The binder, a 70-residue minibinder, covered a surface of a Streptomyces DUF4265 domain-containing protein where strands bearing hydrophobic side chains met loops rich in aromatic and acidic residues. All structures and outcomes described here were computational predictions, and none was tested experimentally.

Target sequence: MNKVRADHPDDAPEGPYVKVHFRLEIEEDWPPASVESLWAVDQGDGTVRLDNIPWFVRGIACGDIVATEPDDEGVRWAGEVVRRSENCTIRLIVFRDSGSGAARQSVINAFHGLGVCGEGIERFGMIALDVPPTADLAKVQRLLHHGVAQEWWDMEEGCVTARWRAASAS

Starting binder sequence: MSRSRSRRSEYRLARLFFRELRERAEDLDEEELEELFEEFREFLEENGLVPYPGFNFEQFLDFLRRFRRR

Folding the sequences together gives this model.
């Protein structure tokens, strides 16, 4: 498995695990991919529950229940989100001149201390964060914004919830 | 709604991503740049990302040049 899920403390044993494929929206040749495949748990009713943190697909988060449609080759394509997990997906680009190569792991560890799971791409400075609704969203946001202000990283909200937005308005 | 997200946000991160990659690439010769491209392709594959048809070494170099400006 390419993506790490073992650190997520709320993972329940489920199966079977399957790949679900999302078509990516490409604008001015970005991102450099047309499809993102995520691991998911087959729900047995034509839907899957996502069990990966998305890198590029927008409006989706780990734990979301997504409808699927197999194509004529059996490839499972994602359809509508049927039920949202209330998790948020946040993406970071960690700047090389903000620290050492170990800085990416330190970033993941800091967010982990706030109840947030993360996956890093050490070579390319990219970190994907999965923020569960049980996390202290205001503290997560303060750390994110502090890092932006300190030029440690820049960030993108890949998928956020009303609760997340409410926390930022306070 | 996800529609409220700005396309400008994605361009910003694309620019920053390639800025960091470009700084890595600054002193590389062509052979080393080919190695970096292959590492990037491996990263895409390892993370379940399928490159679009036309994404090749020349397109990769174009990204490094195009997102260099500020």
């Amino acid at each position: 498995m390419n993506k790490v899920r073992a650190d997520h403390p709320d993972d329940a044993p489920e199966g079977p695990y399957v790949k679900v494929h999302f078509r990516l929206e490409i604008e001015e040749d970005w991102p450099p991919a047309s499809v993102e495949s995520l691991w998911a748990v087959d729900q047995g009713d034509g839907t899957v529950r996502l069990d990966n943190i998305p890198w590029f697909v927008r409006g989706i988060a780990c734990g979301d229940i997504v409808a699927t449609e197999p194509d004529d080759e059996g490839v499972r394509w994602a359809g509508e989100v049927v039920r949202r997990s209330e998790n948020c997906t946040i993406r970071l680009i960690v700047f090389r001149d903000s620290g050492s190569g170990a800085a990416r792991q330190s970033v993941i560890n800091a967010f982990h201390g706030l109840g947030v799971c993360g996956e890093g791409i050490e070579r390319f400075g990219m970190i994907a964060l999965d923020v569960p609704p049980t996390a202290d969203l205001a503290k997560v946001q303060r750390l994110l914004h502090h890092g932006v202000a300190q030029e440690w990283w820049d960030m993108e909200e890949g998928c956020v919830t009303a609760r997340w937005r409410a926390a930022s308005a306070s | 709604m996800s529609r409220s997200r700005s396309r400008r946000s994605e361009y910003r991160l694309a620019r920053l991503f390639f800025r960091e990659l470009r700084e890595r690439a600054e002193d590389l010769d062509e052979e080393e740049l080919e190695e970096l491209f292959e590492e990037f392709r491996e990263f895409l594959e390892e993370n379940g990302l399928v490159p679009y048809p036309g994404f090749n070494f020349e397109q990769f170099l174009d990204f490094l040049r195009r997102f260099r400006r500020r």

The binder's first helix lay across target W30, I93 and F95, its second met target P32 and F124, and a short strand paired with target S34 and V35. Each mutant was built on the current lead, initially the starting design. Residues below are the binder's unless assigned to the target.

## Mutant 1

In terms of predicted binding, F17->Y + Y52->T made the binder inferior to the current lead. F17 had rested against target W30, I93 and F124, while Y52 had lain along the target loop around P32 and hydrogen-bonded to its backbone. The mutant could not be placed reliably. Burying a hydroxyl at 17 or losing the ring at 52 may have been responsible.

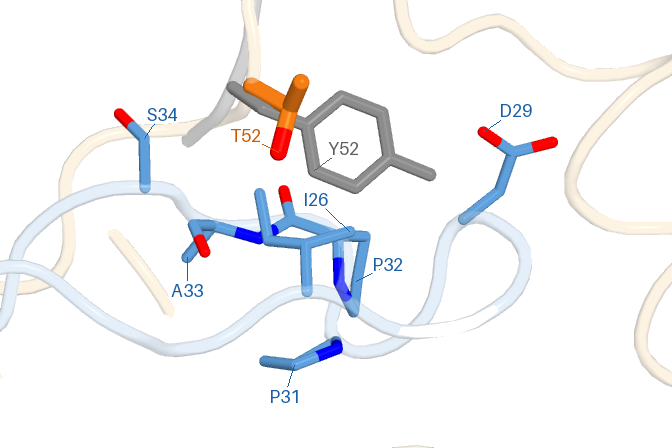
Y52->T, with the old side chain gray, the new one orange, and target residues including I26, D29 and P32 blue. The close-ups each come from a single predicted structure, whose polar contacts are dashed; the text goes by what most predictions agree on, which may be fewer bonds.

## Mutant 2

The computed verdict on F17->H + Y52->F was that binding worsened. Histidine brought polarity to a hydrophobic contact, and phenylalanine lacked the hydroxyl that had presumably bonded to the backbone of target D29. With no dependable model of the complex, neither explanation could be confirmed.

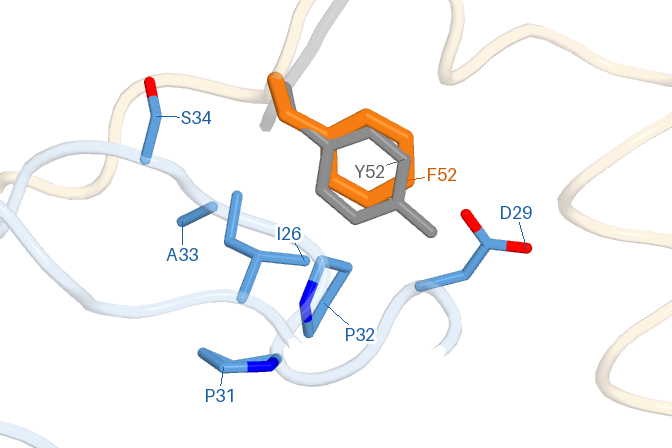
Y52->F beside target I26, D29, P32 and A33.

## Mutant 3

Carrying S6->A + R12->Y + R66->H, the design was predicted to bind more weakly than the current lead. S6 had lacked a steady partner, but R12 and R66 had formed salt bridges with target D154 and D29, respectively. Losing these charge pairs was a plausible cost, although the mutant's placement was uncertain.

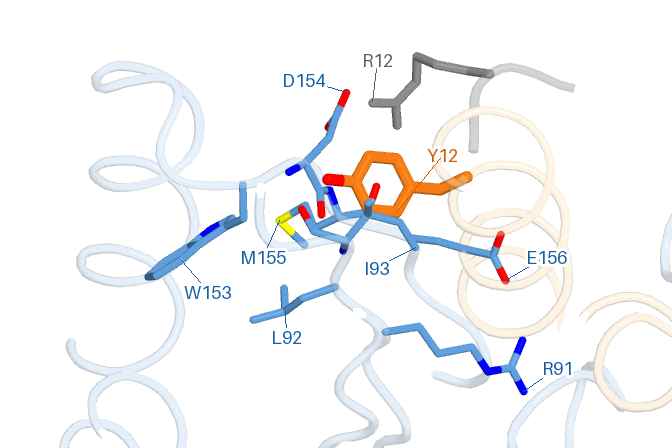
R12->Y, superimposed on the earlier design's pose, near target D154, M155 and E156.

## Mutant 4

The main finding for F17->W + E46->Q was that the modelled interaction was essentially unaltered. Tryptophan retained target W30 and I93 and exchanged target F124 for F56 and M126, while Q46 only grazed the target's N-terminus. Position 17 apparently accepted a larger, mostly hydrophobic ring, and the starting design remained the lead.

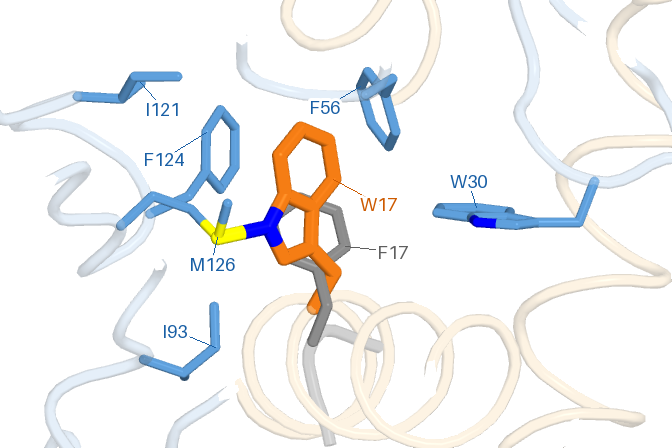
F17->W among target W30, F56, I93 and M126.

## Mutant 5

With Y11->N + L44->W + L49->H, predicted binding went down sharply. Y11 had leaned on target E27 and E28, L44 on target P32, and L49 on target A33, E36 and F56. No reliable arrangement emerged, so crowding at 44 and added polarity at 49 remained conjectures.

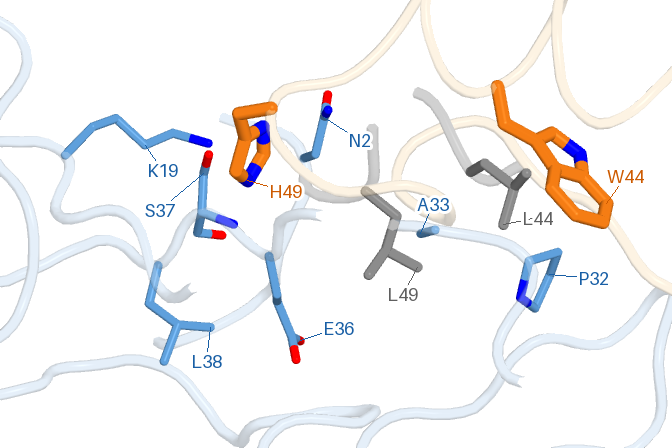
L49->H + L44->W, superimposed on the earlier design's pose, near target P32, A33 and E36.

## Mutant 6

As to expected binding, S6->R + Y11->E left the binder on par with the current lead. R6 gained a salt bridge to target E25 but approached the positive target R58, while E11 gave up the tyrosine's packing and sat near the negative target E28. Attraction and repulsion may have cancelled.

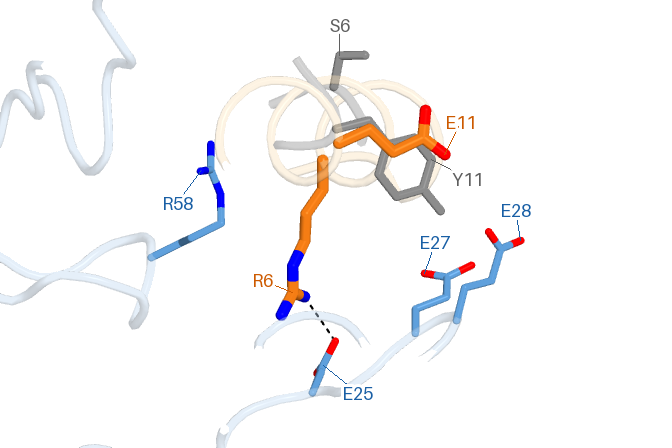
Y11->E + S6->R with target E25, E27, E28 and R58.

## Mutant 7

The verdict on E10->Q + F17->L + F43->M was a large improvement in predicted binding, and this mutant became the current lead. L17 left target W30 but kept target I93 and F124, M43 kept target I121 and F124, and both newly reached target M126. Position 10 remained marginal. The two non-aromatic side chains may have fitted this hydrophobic patch better than two rigid rings, though no replacement was tested alone.

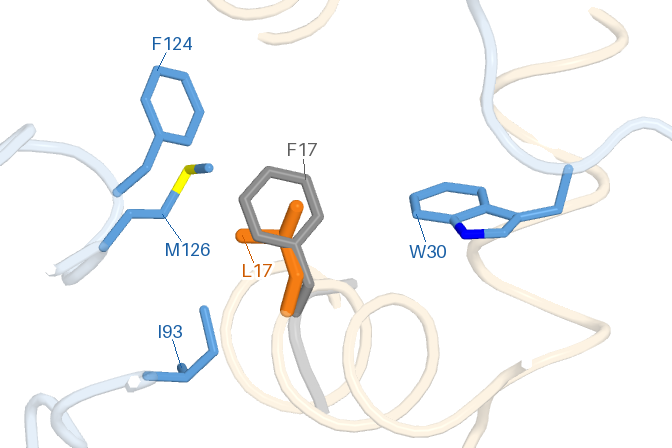
F17->L amid target W30, I93, F124 and M126.

## Mutant 8

Carrying Q10->M + L17->K + F63->Y, the design was expected to be a far weaker binder than the current lead. Q10 had scarcely reached the target, and F63 had contacted target D29 and W30. The mutant had no trustworthy placement, but the likeliest burden was lysine's charge where L17 had met target I93, F124 and M126, since removing a charge from water is costly.

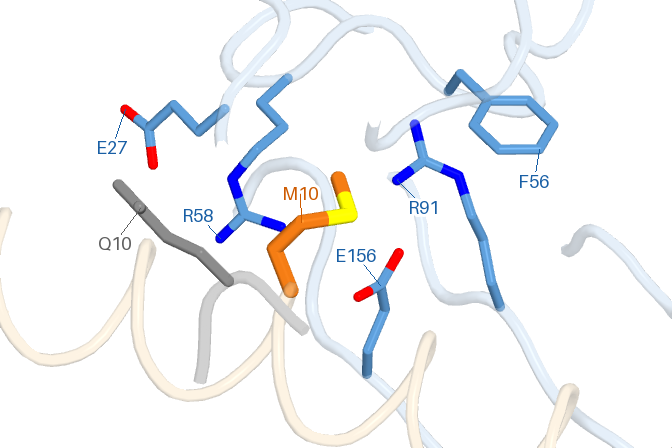
Q10->M, superimposed on the earlier design's pose, near target E27, R58 and E156.

## Mutant 9

The point to note about R7->L + Y11->E was that it left the predicted interaction much as it was. E11 lost the tyrosine's hydrogen bonds to target E27 and E28, whereas L7 settled against target E27. Either those bonds mattered little or new contacts compensated.

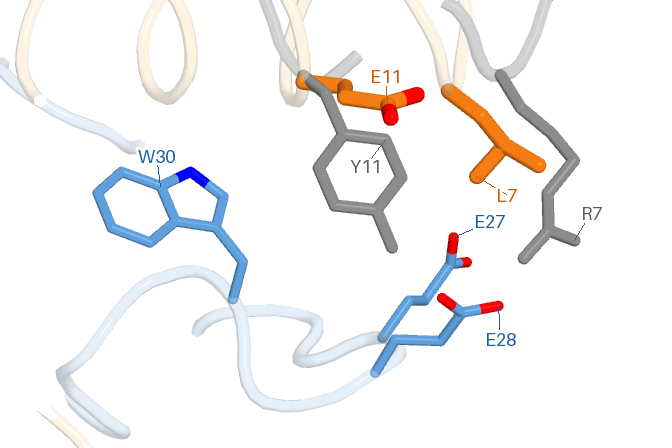
Y11->E + R7->L beside target E27, E28 and W30.

## Mutant 10

With L17->Y + E20->L, computed binding fell steeply. Y17 kept target F124 but lost target I93 and M126, and M43 also lost the latter. L20 touched target S98, giving up the glutamate's contact with target F95 and its hydrogen bond to the backbone of target R96. As in mutant 1, tyrosine seemed ill suited to position 17, although again it had not been introduced alone.

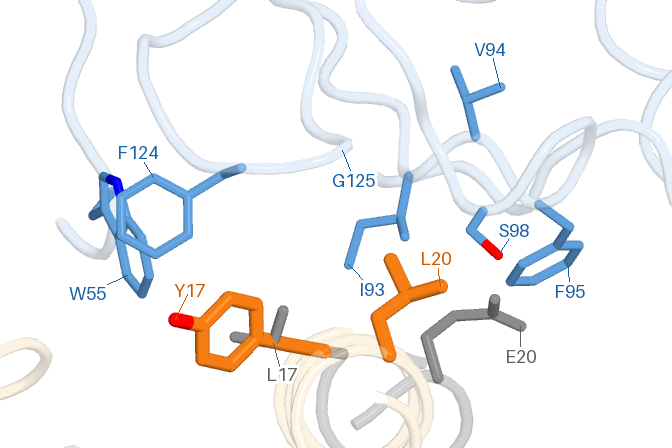
L17->Y + E20->L with target I93, F95, S98 and F124.

## Mutant 11

In terms of modelled binding, A14->M + L49->Y + V50->H made the binder far inferior to the current lead. M14 added contacts with target P32 and F56, Y49 hydrogen-bonded to target E36, and H50 bonded to target S37 while preserving the strand pairing. These gains did not explain the result. The bulkier residues may have displaced others, since L44 lost target P32 and R66 its bond to the backbone of target E28.

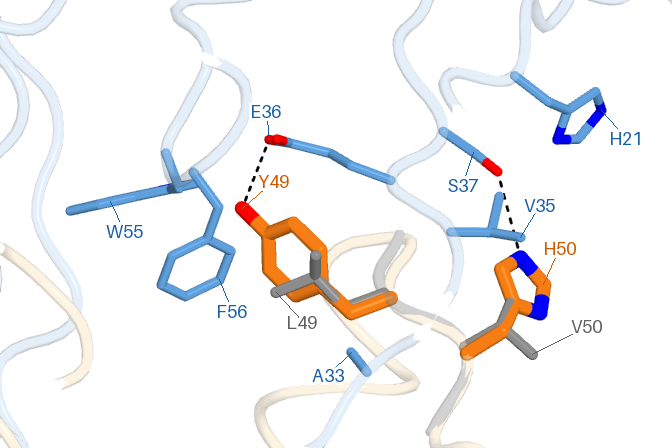
L49->Y + V50->H alongside target V35, E36, S37 and W55.

## Mutant 12

The computed verdict on Y11->V + R24->I was that binding held steady. V11 merely brushed target E28, and I24 stayed against target R96 without the arginine's charge repulsion or its bond to the backbone of target R123. Once more, the hydrogen bonds of Y11 appeared dispensable.

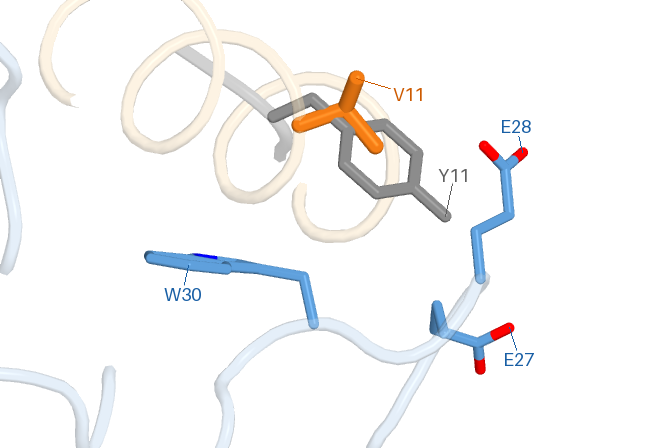
Y11->V near target E27, E28 and W30.

## Mutant 13

Carrying L13->Y + E23->R, the design was predicted to bind more strongly than the current lead, which it replaced. Y13 kept the leucine's contacts with target F56, I93 and E156, added target W55, R91, L92 and M126, and hydrogen-bonded to the backbone of target L92 and I127. Its ring thus had hydrophobic neighbours and its hydroxyl polar partners. R23, at a previously unengaged position, formed a salt bridge with target D97. Either replacement, or both, could have supplied the gain.

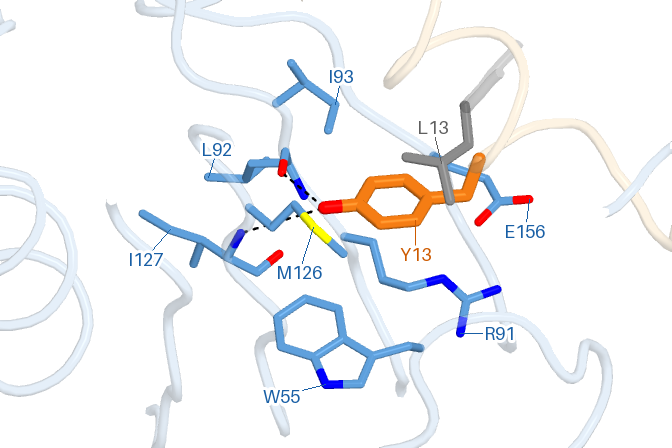
L13->Y among target W55, L92, I93, M126 and I127.

## Mutant 14

The main finding for L16->A + L17->F + M43->F was that it greatly weakened the predicted interaction. A16 lost target M155 and gained target I93 and F95. The restored phenylalanines kept their predecessors' partners and added target W30 and F56, so the contacts offered no clear explanation. Together with mutant 7, the result suggested that paired rings fitted less well here.

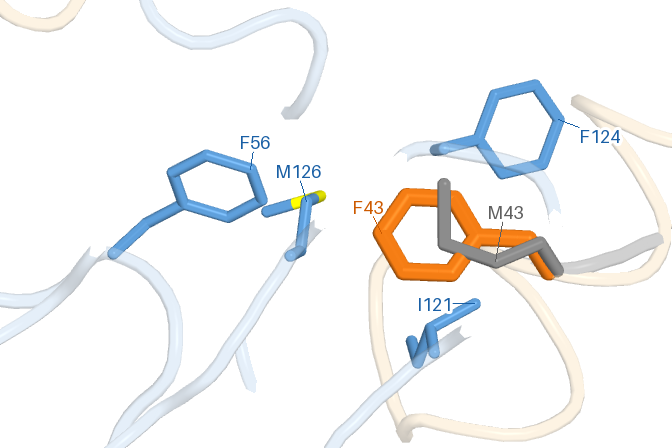
M43->F with target F56, I121, F124 and M126.

## Mutant 15

With S6->D + L16->A, expected binding stayed put. D6 formed a new salt bridge with target R58, and A16 exchanged target D154 and M155 for I93 and F95. Tolerance of this alanine pointed to the phenylalanines as the probable cause of the preceding loss.

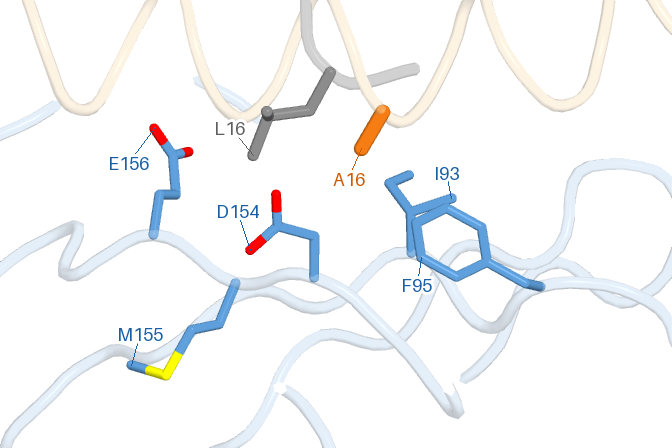
L16->A near target I93, F95, D154 and M155.

## Mutant 16

As to predicted binding, L16->A + L21->I + F67->Y put the binder level with the current lead. A16 again met target I93 and F95, I21 retained target F124, and Y67 retained target W30. The latter two replacements were conservative and presumably preserved the packing.

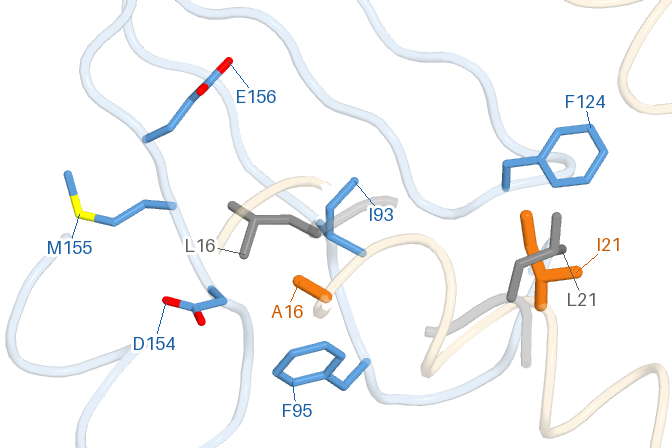
L16->A + L21->I with target I93, F95, F124 and D154.

## Mutant 17

The verdict on R24->Q + Q59->V + F63->N was that modelled binding remained about the same. Q24 traded bonds to the backbone of target V94 and R123 for one to target R96, and V59 stayed on target D29. N63 lost target P32 but bonded to the backbone of target D29. These exchanges seemed to balance and were not kept.

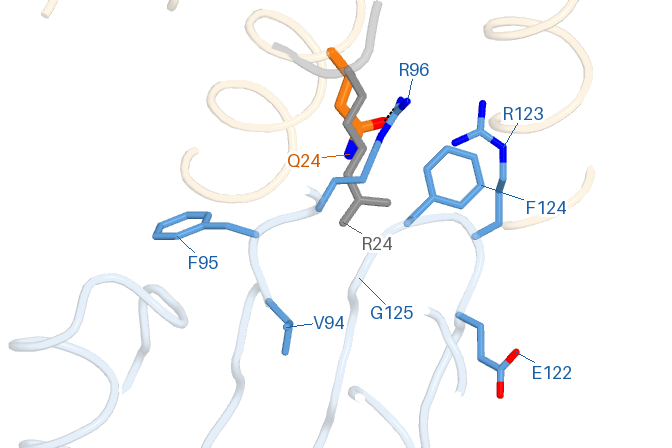
R24->Q beside target V94, R96 and R123.

## The final design and the target's preferences

The best design was mutant 13, which carried E10->Q + L13->Y + F17->L + E23->R + F43->M and was predicted to bind far better than the starting design.

Final binder sequence: MSRSRSRRSQYRYARLLFRELRRRAEDLDEEELEELFEEFREMLEENGLVPYPGFNFEQFLDFLRRFRRR

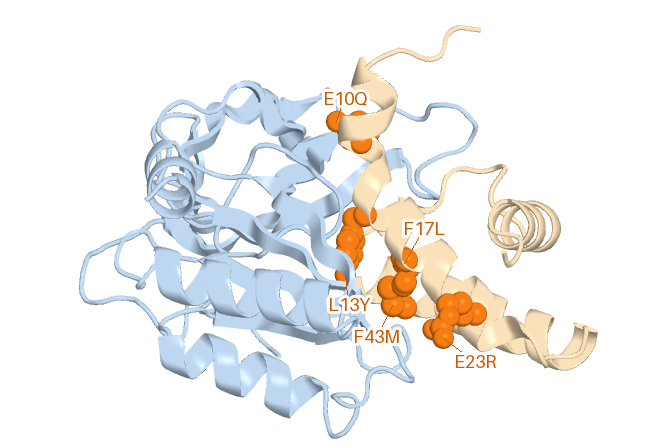
The whole final complex, with the target pale blue, the binder pale orange, and side chains that differ from the start as orange spheres.

The predictions favored leucine at 17 with methionine at 43, covering the hydrophobic patch of target I93, I121, F124 and M126. They also favored tyrosine at 13, bonded to the target backbone, together with arginine at 23 opposite target D97. Every lead retained a small A14, aliphatic L44, L49 and V50 in and around the paired strand, Y52 and R66 at the target's acidic loop, and E20 beside target F95, although their separate contributions were not established.

Positions 6, 7, 11, 16 and 24 tolerated changes of size or charge, and extra salt bridges from position 6 brought no evident benefit. With the caveat that replacements always came in groups, the predictions argued against tyrosine, histidine or lysine at 17, phenylalanines at both 17 and 43, bulkier residues in and around the short strand, and removing the arginines at 12 and 66 together.